Scientist: The target is arsenate reductase: MKIAFICIHNSCRSQMAEALCKKICKEVGLDLDVYSAGSDISKGINPKAIKILKQKYALDISSYKVKSFDSLPKDLDIVVGMGCGVACPNIEAKFHFDFGLEDPSDFEDKDFIKVVESLELKLKELLEKIIQGEL

The starting binder is: QRQTAEEVVLELLRAGLDSGRKRLFKALRRKAKRHDLKELFRALDRRGKKAKSDRTESFFWLARVALRKETKRRKRQ

This is the structural model for those sequences.
């Protein structure tokens, strides 16, 4: 099963979603192929995303790459938008979701962490559907 | 003798940590026949607050997923 997290820049929310999804899947033995990408890859990975994931989850994403939609496989099962609504490009997949998260790129640490906590909650709700065979 | 809900939850967690996700789900289905699911949810919540590691917390989350699945299964009867 192949899942992709997308946002415009692939610098923050979708990178964190990829990392957290991979972490949880590894911890519980869930076999998913996890990707992330963006439509405008002119920015690098957000330094605060690197900092906060290391502090909160002991996850190091400093070696992750910002990737365009061309990097995604053609046979995705699930595509998840981070909060772009109808502005998200139409990526072909069997199922589409939108987490509806605020863009935390310029937030102070405390507000950035609130978005990360919301992301983790929504991610677990989605993974529960996968585990229960609803997708 | 009958196990307490807390003893069942700890056994489920150990099954998951030692033997993985599928073993936890199998053990839950067996234990759910002899226990009130609401009591198991309450015991799980109390024990989850004491989780010492991310892996342990993920298995508490999985145990809640398994309980919700069993609740849905019973409602379809």
């Amino acid at each position: 099963m192949k899942i992709a997290f997308i946002c415009i820049h692939n610098s923050c929310r979708s990178q964190m979603a990829e990392a957290l999804c991979k972490k949880i899947c590894k911890e519980v033995g869930l076999d998913l192929d996890v990707y992330s990408a963006g439509s405008d890859i002119s920015k690098g990975i957000n330094p605060k995303a690197i900092k906060i994931l290391k502090q909160k989850y002991a996850l190091d994403i400093s070696s992750y790459k910002v990737k365009s939609f061309d990097s995604l496989p053609k046979d995705l099962d699930i595509v998840v938008g981070m909060g772009c609504g109808v502005a998200c490009p139409n990526i072909e997949a069997k199922f589409h979701f939108d987490f509806g998260l605020e863009d935390p790129s310029d937030f102070e640490d405390k507000d950035f962490i609130k978005v990360v906590e919301s992301l983790e909650l929504k991610l677990k709700e989605l993974l529960e559907k996968i585990i229960q065979g609803e997708l | 003798q009958r196990q307490t809900a807390e003893e069942v939850v700890l056994e489920l967690l150990r099954a998951g940590l030692d033997s993985g996700r599928k073993r936890l789900f199998k053990a839950l289905r067996r234990k759910a026949k002899r226990h009130d699911l609401k009591e198991l949810f309450r015991a799980l919540d109390r024990r989850g607050k004491k989780a010492k590691s991310d892996r342990t917390e993920s298995f508490f989350w999985l145990a809640r997923v398994a309980l919700r699945k069993e609740t849905k299964r019973r409602k379809r009867q």

All structures and changes in binding here are computed predictions, not measurements.

What happens with binder Ser58 to Asp, Val65 to His and Lys72 to Phe?

Colleague: Binding is predicted to be far weaker, so the start remains our reference. There, Ser58 hydrogen-bonds to target Glu27, Val65 rests against target Glu128 and Gln132, and Lys72 forms a salt bridge with target Glu134. The mutant cannot be placed reliably. Aspartate may repel Glu27, and phenylalanine cannot keep the bridge.

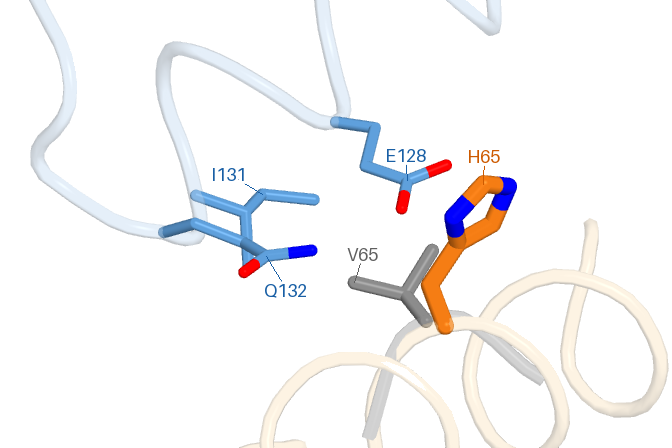
Val65 to His, overlaid on the earlier pose near target Glu128, Ile131 and Gln132, with the old side chain gray, the new orange and target residues blue. Throughout, dashed lines are the polar contacts of just the one model drawn; only those that persist from model to model count as bonds in the text.

Scientist: What about Phe25 to Leu, Arg55 to Ala and Phe59 to Leu?

Colleague: They are expected to hurt. Leu25 loses phenylalanine's contact with target Ile131, and Leu59 only grazes target Val28. Ala55 settles against target Glu27, but the smaller side chains may leave the hydrophobic surface less covered. The reference stays.

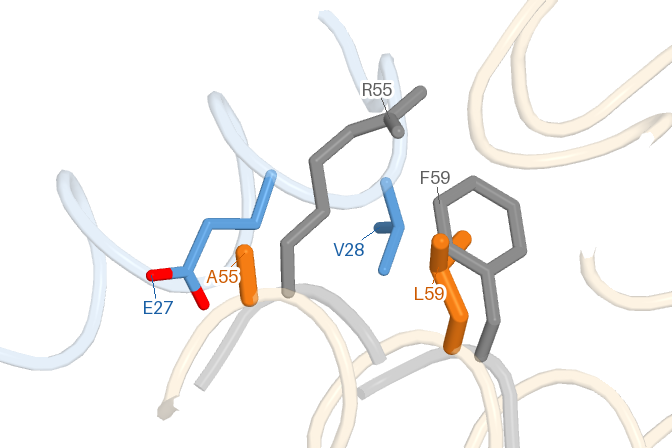
Phe59 to Leu and Arg55 to Ala, beside target Glu27 and Val28.

Scientist: And Lys26 to Arg, Asp54 to Ser and Lys72 to Arg?

Colleague: This mutant is predicted to bind more tightly and becomes the reference. Asp54 pairs with target Lys23 but sits near the negative target Glu27. Neutral Ser54 hydrogen-bonds to both, plausibly relieving repulsion. Arg72 keeps the bridge to target Glu134 and adds a hydrogen bond to target Gln132, while position 26 makes no lasting contact. No substitution can be credited alone.

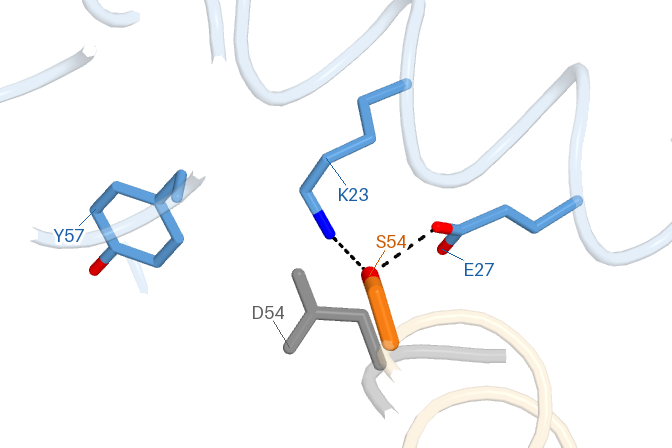
Asp54 to Ser, with target Lys23, Glu27 and Tyr57.

Scientist: How do Phe25 to Leu, Leu62 to Tyr and Lys69 to Arg fare?

Colleague: They are expected to hurt greatly and are dropped. In the reference, these positions touch target Ile131, Val28 and Gln132, respectively. Tyrosine may be too bulky for leucine's place, but without a dependable model of the complex, that is conjecture.

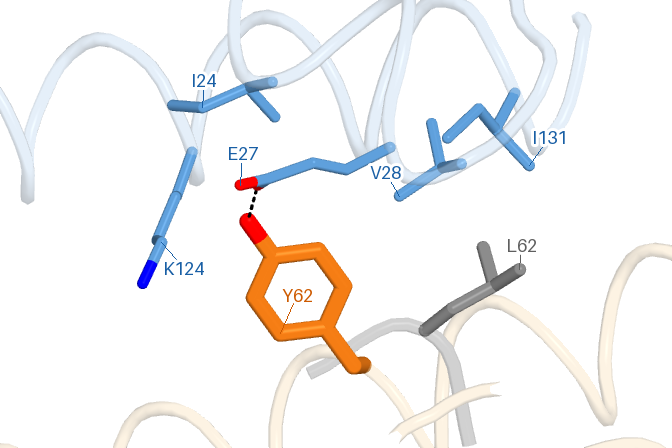
Leu62 to Tyr, among target Ile24, Val28 and Ile131.

Scientist: What comes of Leu28 to Met and Ser53 to Asp?

Colleague: Tighter binding is predicted, and both carry forward. Neither position 28, in helix 2, nor position 53, in a loop, touches the target consistently before or after. Binder Arg72 even loses its hydrogen bond to target Gln132, so the contacts don't explain the gain.

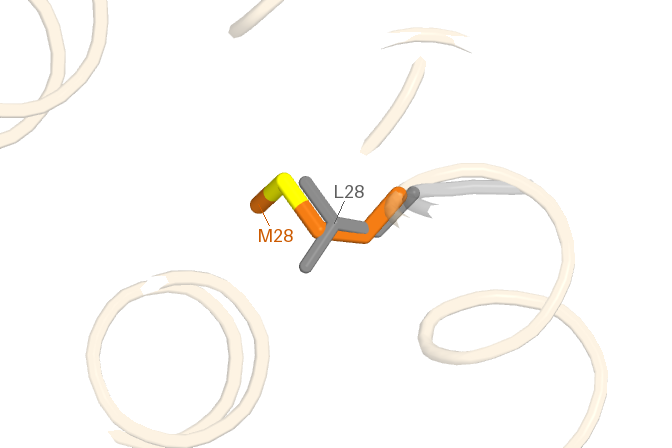
Leu28 to Met, with no target residue close enough to draw.

Scientist: Suppose we take Leu13 to Val, Ala27 to Leu and Phe59 to Leu?

Colleague: Together they are expected to help, giving a new reference. Binder positions 13 and 27 lie outside the interface. Leu59 keeps phenylalanine's contact with target Val28, which binder Trp61 now reaches too, and binder Glu57 is no longer near the like-charged target Glu120. Better packing and less repulsion may contribute. Leu59 also appears in an earlier mutant predicted to bind more weakly, so it is no guarantee of improvement.

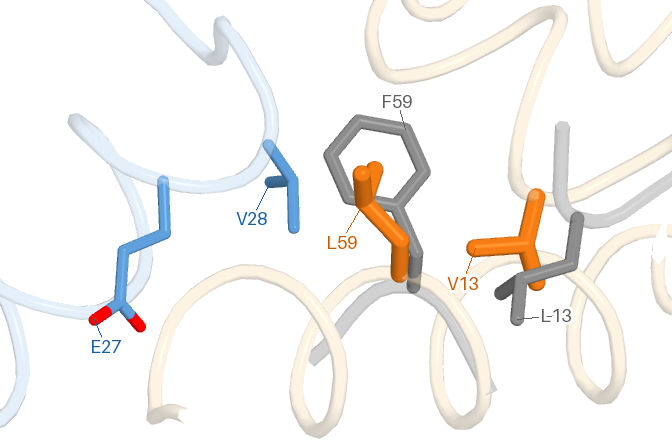
Phe59 to Leu and Leu13 to Val, with target Glu27 and Val28.

Scientist: What do Gln3 to His and Glu11 to Asp do?

Colleague: Predicted binding is about the same, so the reference stands. Position 3 is in a loop and position 11 in helix 1, and neither engages the target with either side chain.

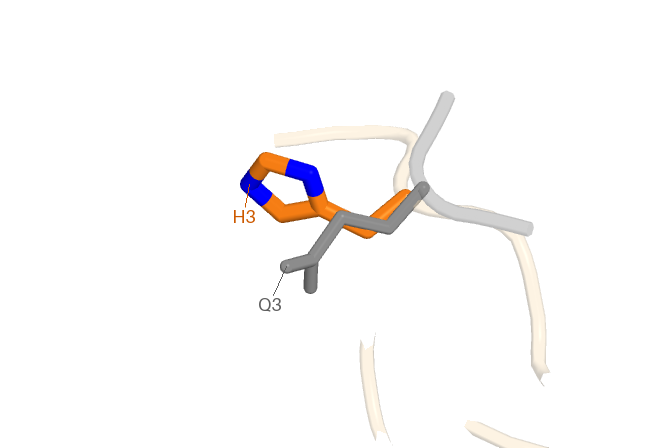
Gln3 to His, with no target residue nearby.

Scientist: And Arg23 to Ala with Phe41 to Gly?

Colleague: Little change is expected, and neither is kept. Both remove large side chains, from helices 2 and 3, but neither position has a stable target contact to lose.

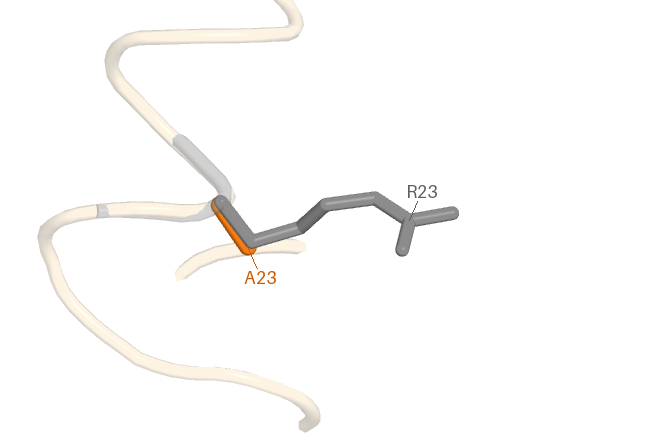
Arg23 to Ala, with no target residue within drawing range.

Scientist: How about Ser58 to Ala, Leu62 to Val and Arg72 to Gln?

Colleague: That mutant is predicted to bind more weakly and is set aside. Ala58 still touches target Glu27 but lacks the hydroxyl for a hydrogen bond. Arg72 bridges to target Glu128 and Glu134 in the reference, whereas neutral glutamine holds neither. Val62 still meets target Val28, so the lost polar interactions seem the likelier cause.

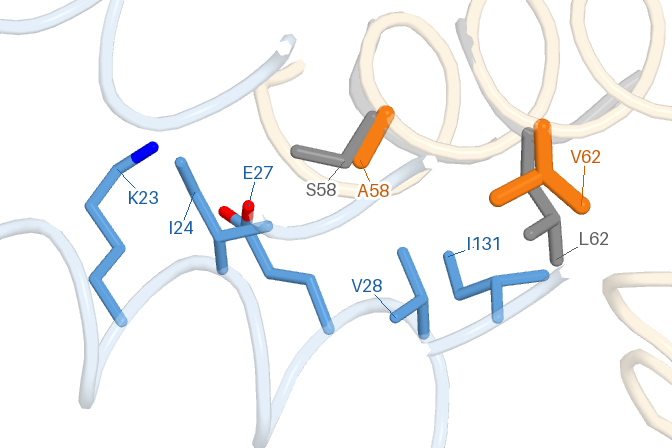
Ser58 to Ala and Leu62 to Val, near target Glu27, Val28 and Ile131.

Scientist: What follows from Leu62 to Lys, Arg68 to Lys and Lys69 to Glu?

Colleague: Much weaker binding is predicted, leaving the reference in place. No trustworthy bound arrangement emerges. Lys62 would bring a charge against hydrophobic target Val28, and Lys68 may not reproduce arginine's bridge to target Glu128. Glu69 reverses a charge beside target Gln132, on an already acidic stretch.

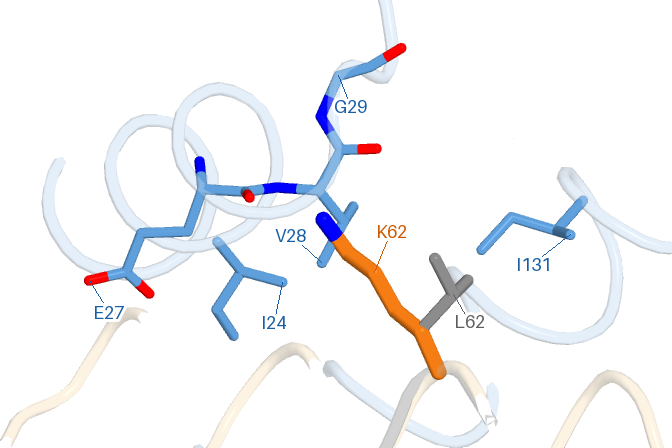
Leu62 to Lys, overlaid on the earlier pose near target Ile24, Val28 and Ile131.

Scientist: And Arg21 to Lys, Arg68 to Gln and Arg72 to Lys?

Colleague: These are expected to hurt and aren't adopted. Gln68 and Lys72 hydrogen-bond to target Gln132, and Lys72 retains the bridge to target Glu134, but both positions lose their bridges to target Glu128. New packing, of Lys21 against target Leu30 and binder Val65 against target Ile131, apparently cannot make up for that charge pairing.

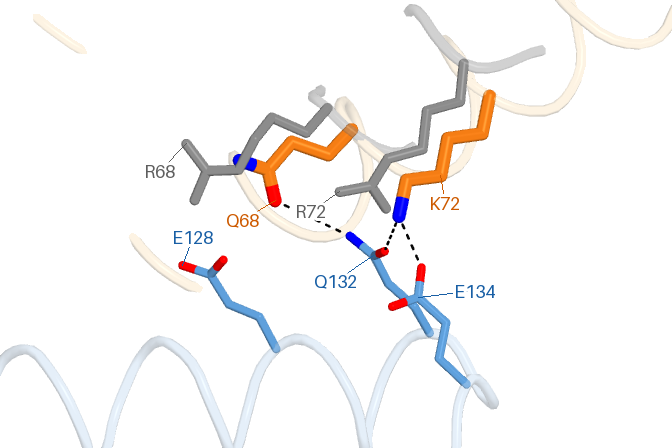
Arg72 to Lys and Arg68 to Gln, with target Glu128, Gln132 and Glu134.

Scientist: Where do Phe25 to Tyr, Leu62 to Phe and Arg72 to Ala lead?

Colleague: To far weaker predicted binding, so the reference holds. Phe62 reaches target Ile131 as well as Val28, but Tyr25 loses its hold on Ile131, and binder Val65 shifts from target Gln132 to Ile131. Ala72 gives up the bridges to target Glu128 and Glu134. Those losses probably outweigh the added hydrophobic contact.

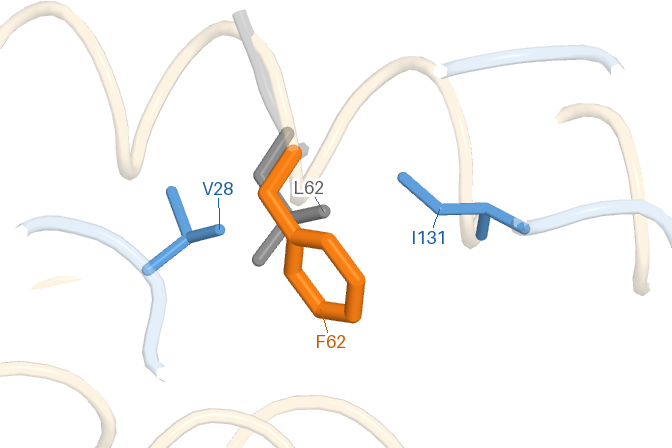
Leu62 to Phe, beside target Val28 and Ile131.

Scientist: What about Ser58 to Phe, Leu62 to Met and Lys69 to Leu?

Colleague: They are expected to hurt badly and are discarded. The binder sits differently: Phe58 trades serine's hydrogen bond to target Glu27 for contact with target Ile24, Glu120 and Lys124. Met62 spreads over target Ile24, Glu27 and Val28, and position 69 moves from target Gln132 to Val28 and Leu30. Making polar positions hydrophobic may encourage a different, poorer fit.

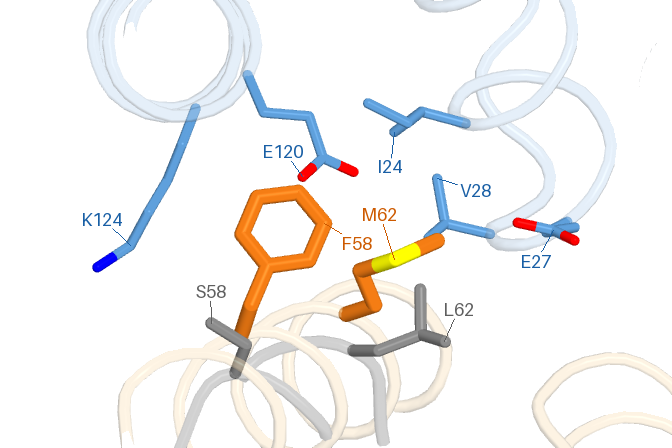
Ser58 to Phe and Leu62 to Met, with the old binder overlaid on the new pose near target Ile24, Glu27, Val28, Glu120 and Lys124.

Scientist: How do Leu12 to Val, His35 to Met and Leu59 to Met compare?

Colleague: Binding is predicted to stay roughly level, and the reference is unchanged. Positions 12 and 35 remain off the interface. Met59 only brushes target Glu27 and Val28, whereas leucine rests against Val28, suggesting some tolerance at this position.

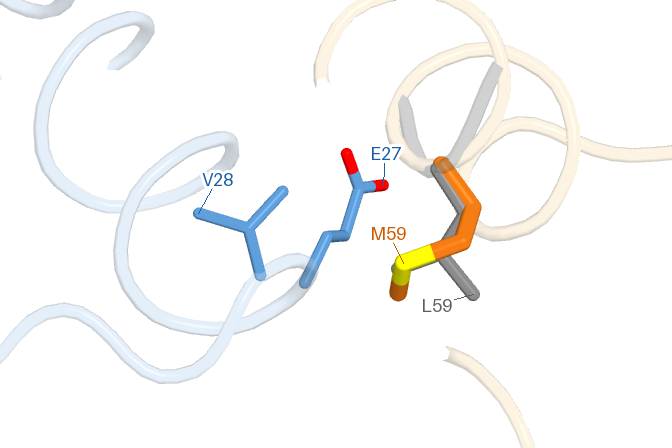
Leu59 to Met, near target Glu27 and Val28.

Scientist: And Arg68 to His with Lys69 to Met?

Colleague: This mutant is predicted to bind much more weakly and isn't retained. Its placement on the target is uncertain. Histidine, shorter and mostly neutral, is unlikely to preserve arginine's bridge to target Glu128, while methionine removes a positive charge beside target Gln132. Either could matter.

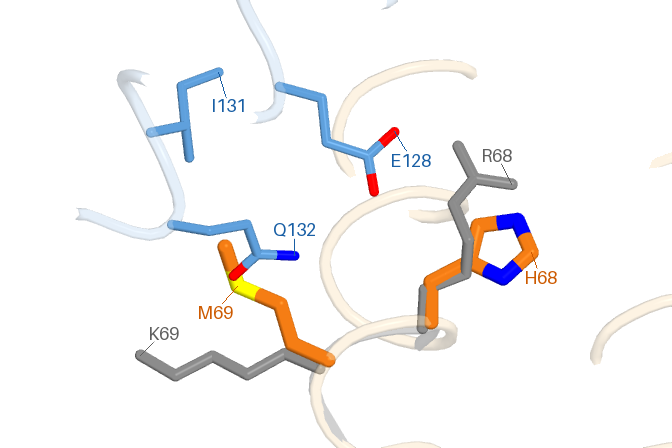
Arg68 to His and Lys69 to Met, overlaid on the earlier pose near target Glu128, Ile131 and Gln132.

Scientist: What is the effect of Ala5 to Pro and Thr71 to Ile?

Colleague: Essentially none is expected, so neither carries forward. Position 5 in helix 1 and position 71 in helix 4 make no persistent target contact. Binder Val65 gains contact with target Ile131, without evident benefit.

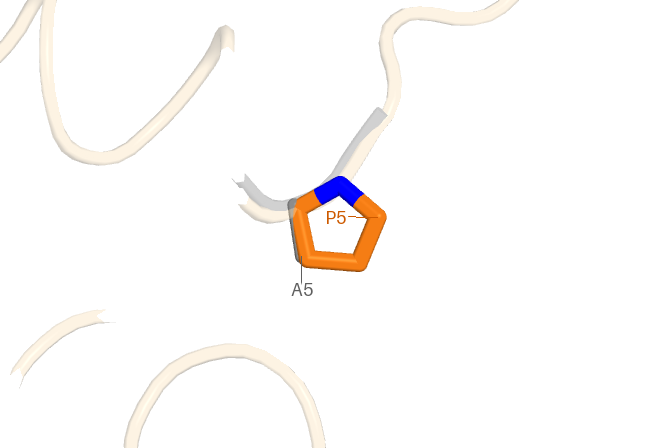
Ala5 to Pro, with no target residue close enough to show.

Scientist: Which design comes out best overall?

Colleague: The one combining Leu13 to Val, Lys26 to Arg, Ala27 to Leu, Leu28 to Met, Ser53 to Asp, Asp54 to Ser, Phe59 to Leu and Lys72 to Arg. It is predicted to bind far more tightly than the start, with a confidently modelled interface.

Its sequence is: QRQTAEEVVLELVRAGLDSGRKRLFRLMRRKAKRHDLKELFRALDRRGKKAKDSRTESLFWLARVALRKETRRRKRQ

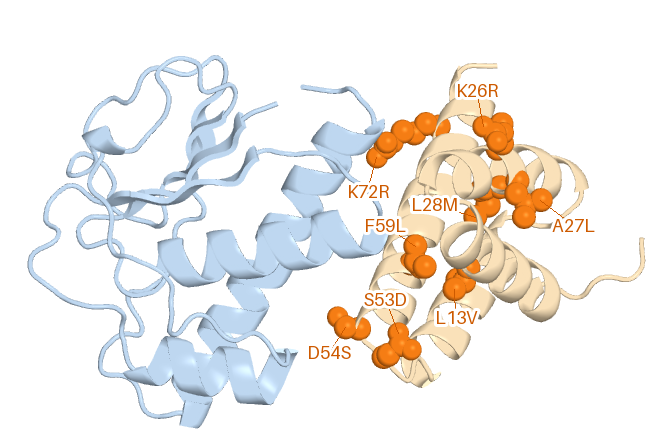
The whole final complex, with the target pale blue, the binder pale orange and side chains that differ from the start as orange spheres.

Scientist: So what does this target want from a binder?

Colleague: The predictions favor an interface carried by helix 4, with a hydrophobic middle and polar ends. Binder Trp61, never substituted, lies across target Ile24, Val28, Lys124, Leu127, Glu128 and Ile131. Leucines at 59 and 62 cover target Val28, and Phe25 from helix 2 meets target Ile131.

At one end, they favor small, neutral hydrogen-bonding side chains: Ser54 for target Lys23 and Glu27, and Ser58 for Glu27, whose backbone also bonds to binder Arg55. At the other, they favor long, positive ones: Arg68 for target Glu128 and Arg72 for both Glu128 and Glu134, with binder Val65 and Lys69 against target Gln132.

They disfavor mutants with acidic or bulky residues at 58, charged or aromatic ones at 62, replacements for Phe25, or lost positive charge at 68, 69 or 72. Because the substitutions come in groups, each of these preferences is an inference.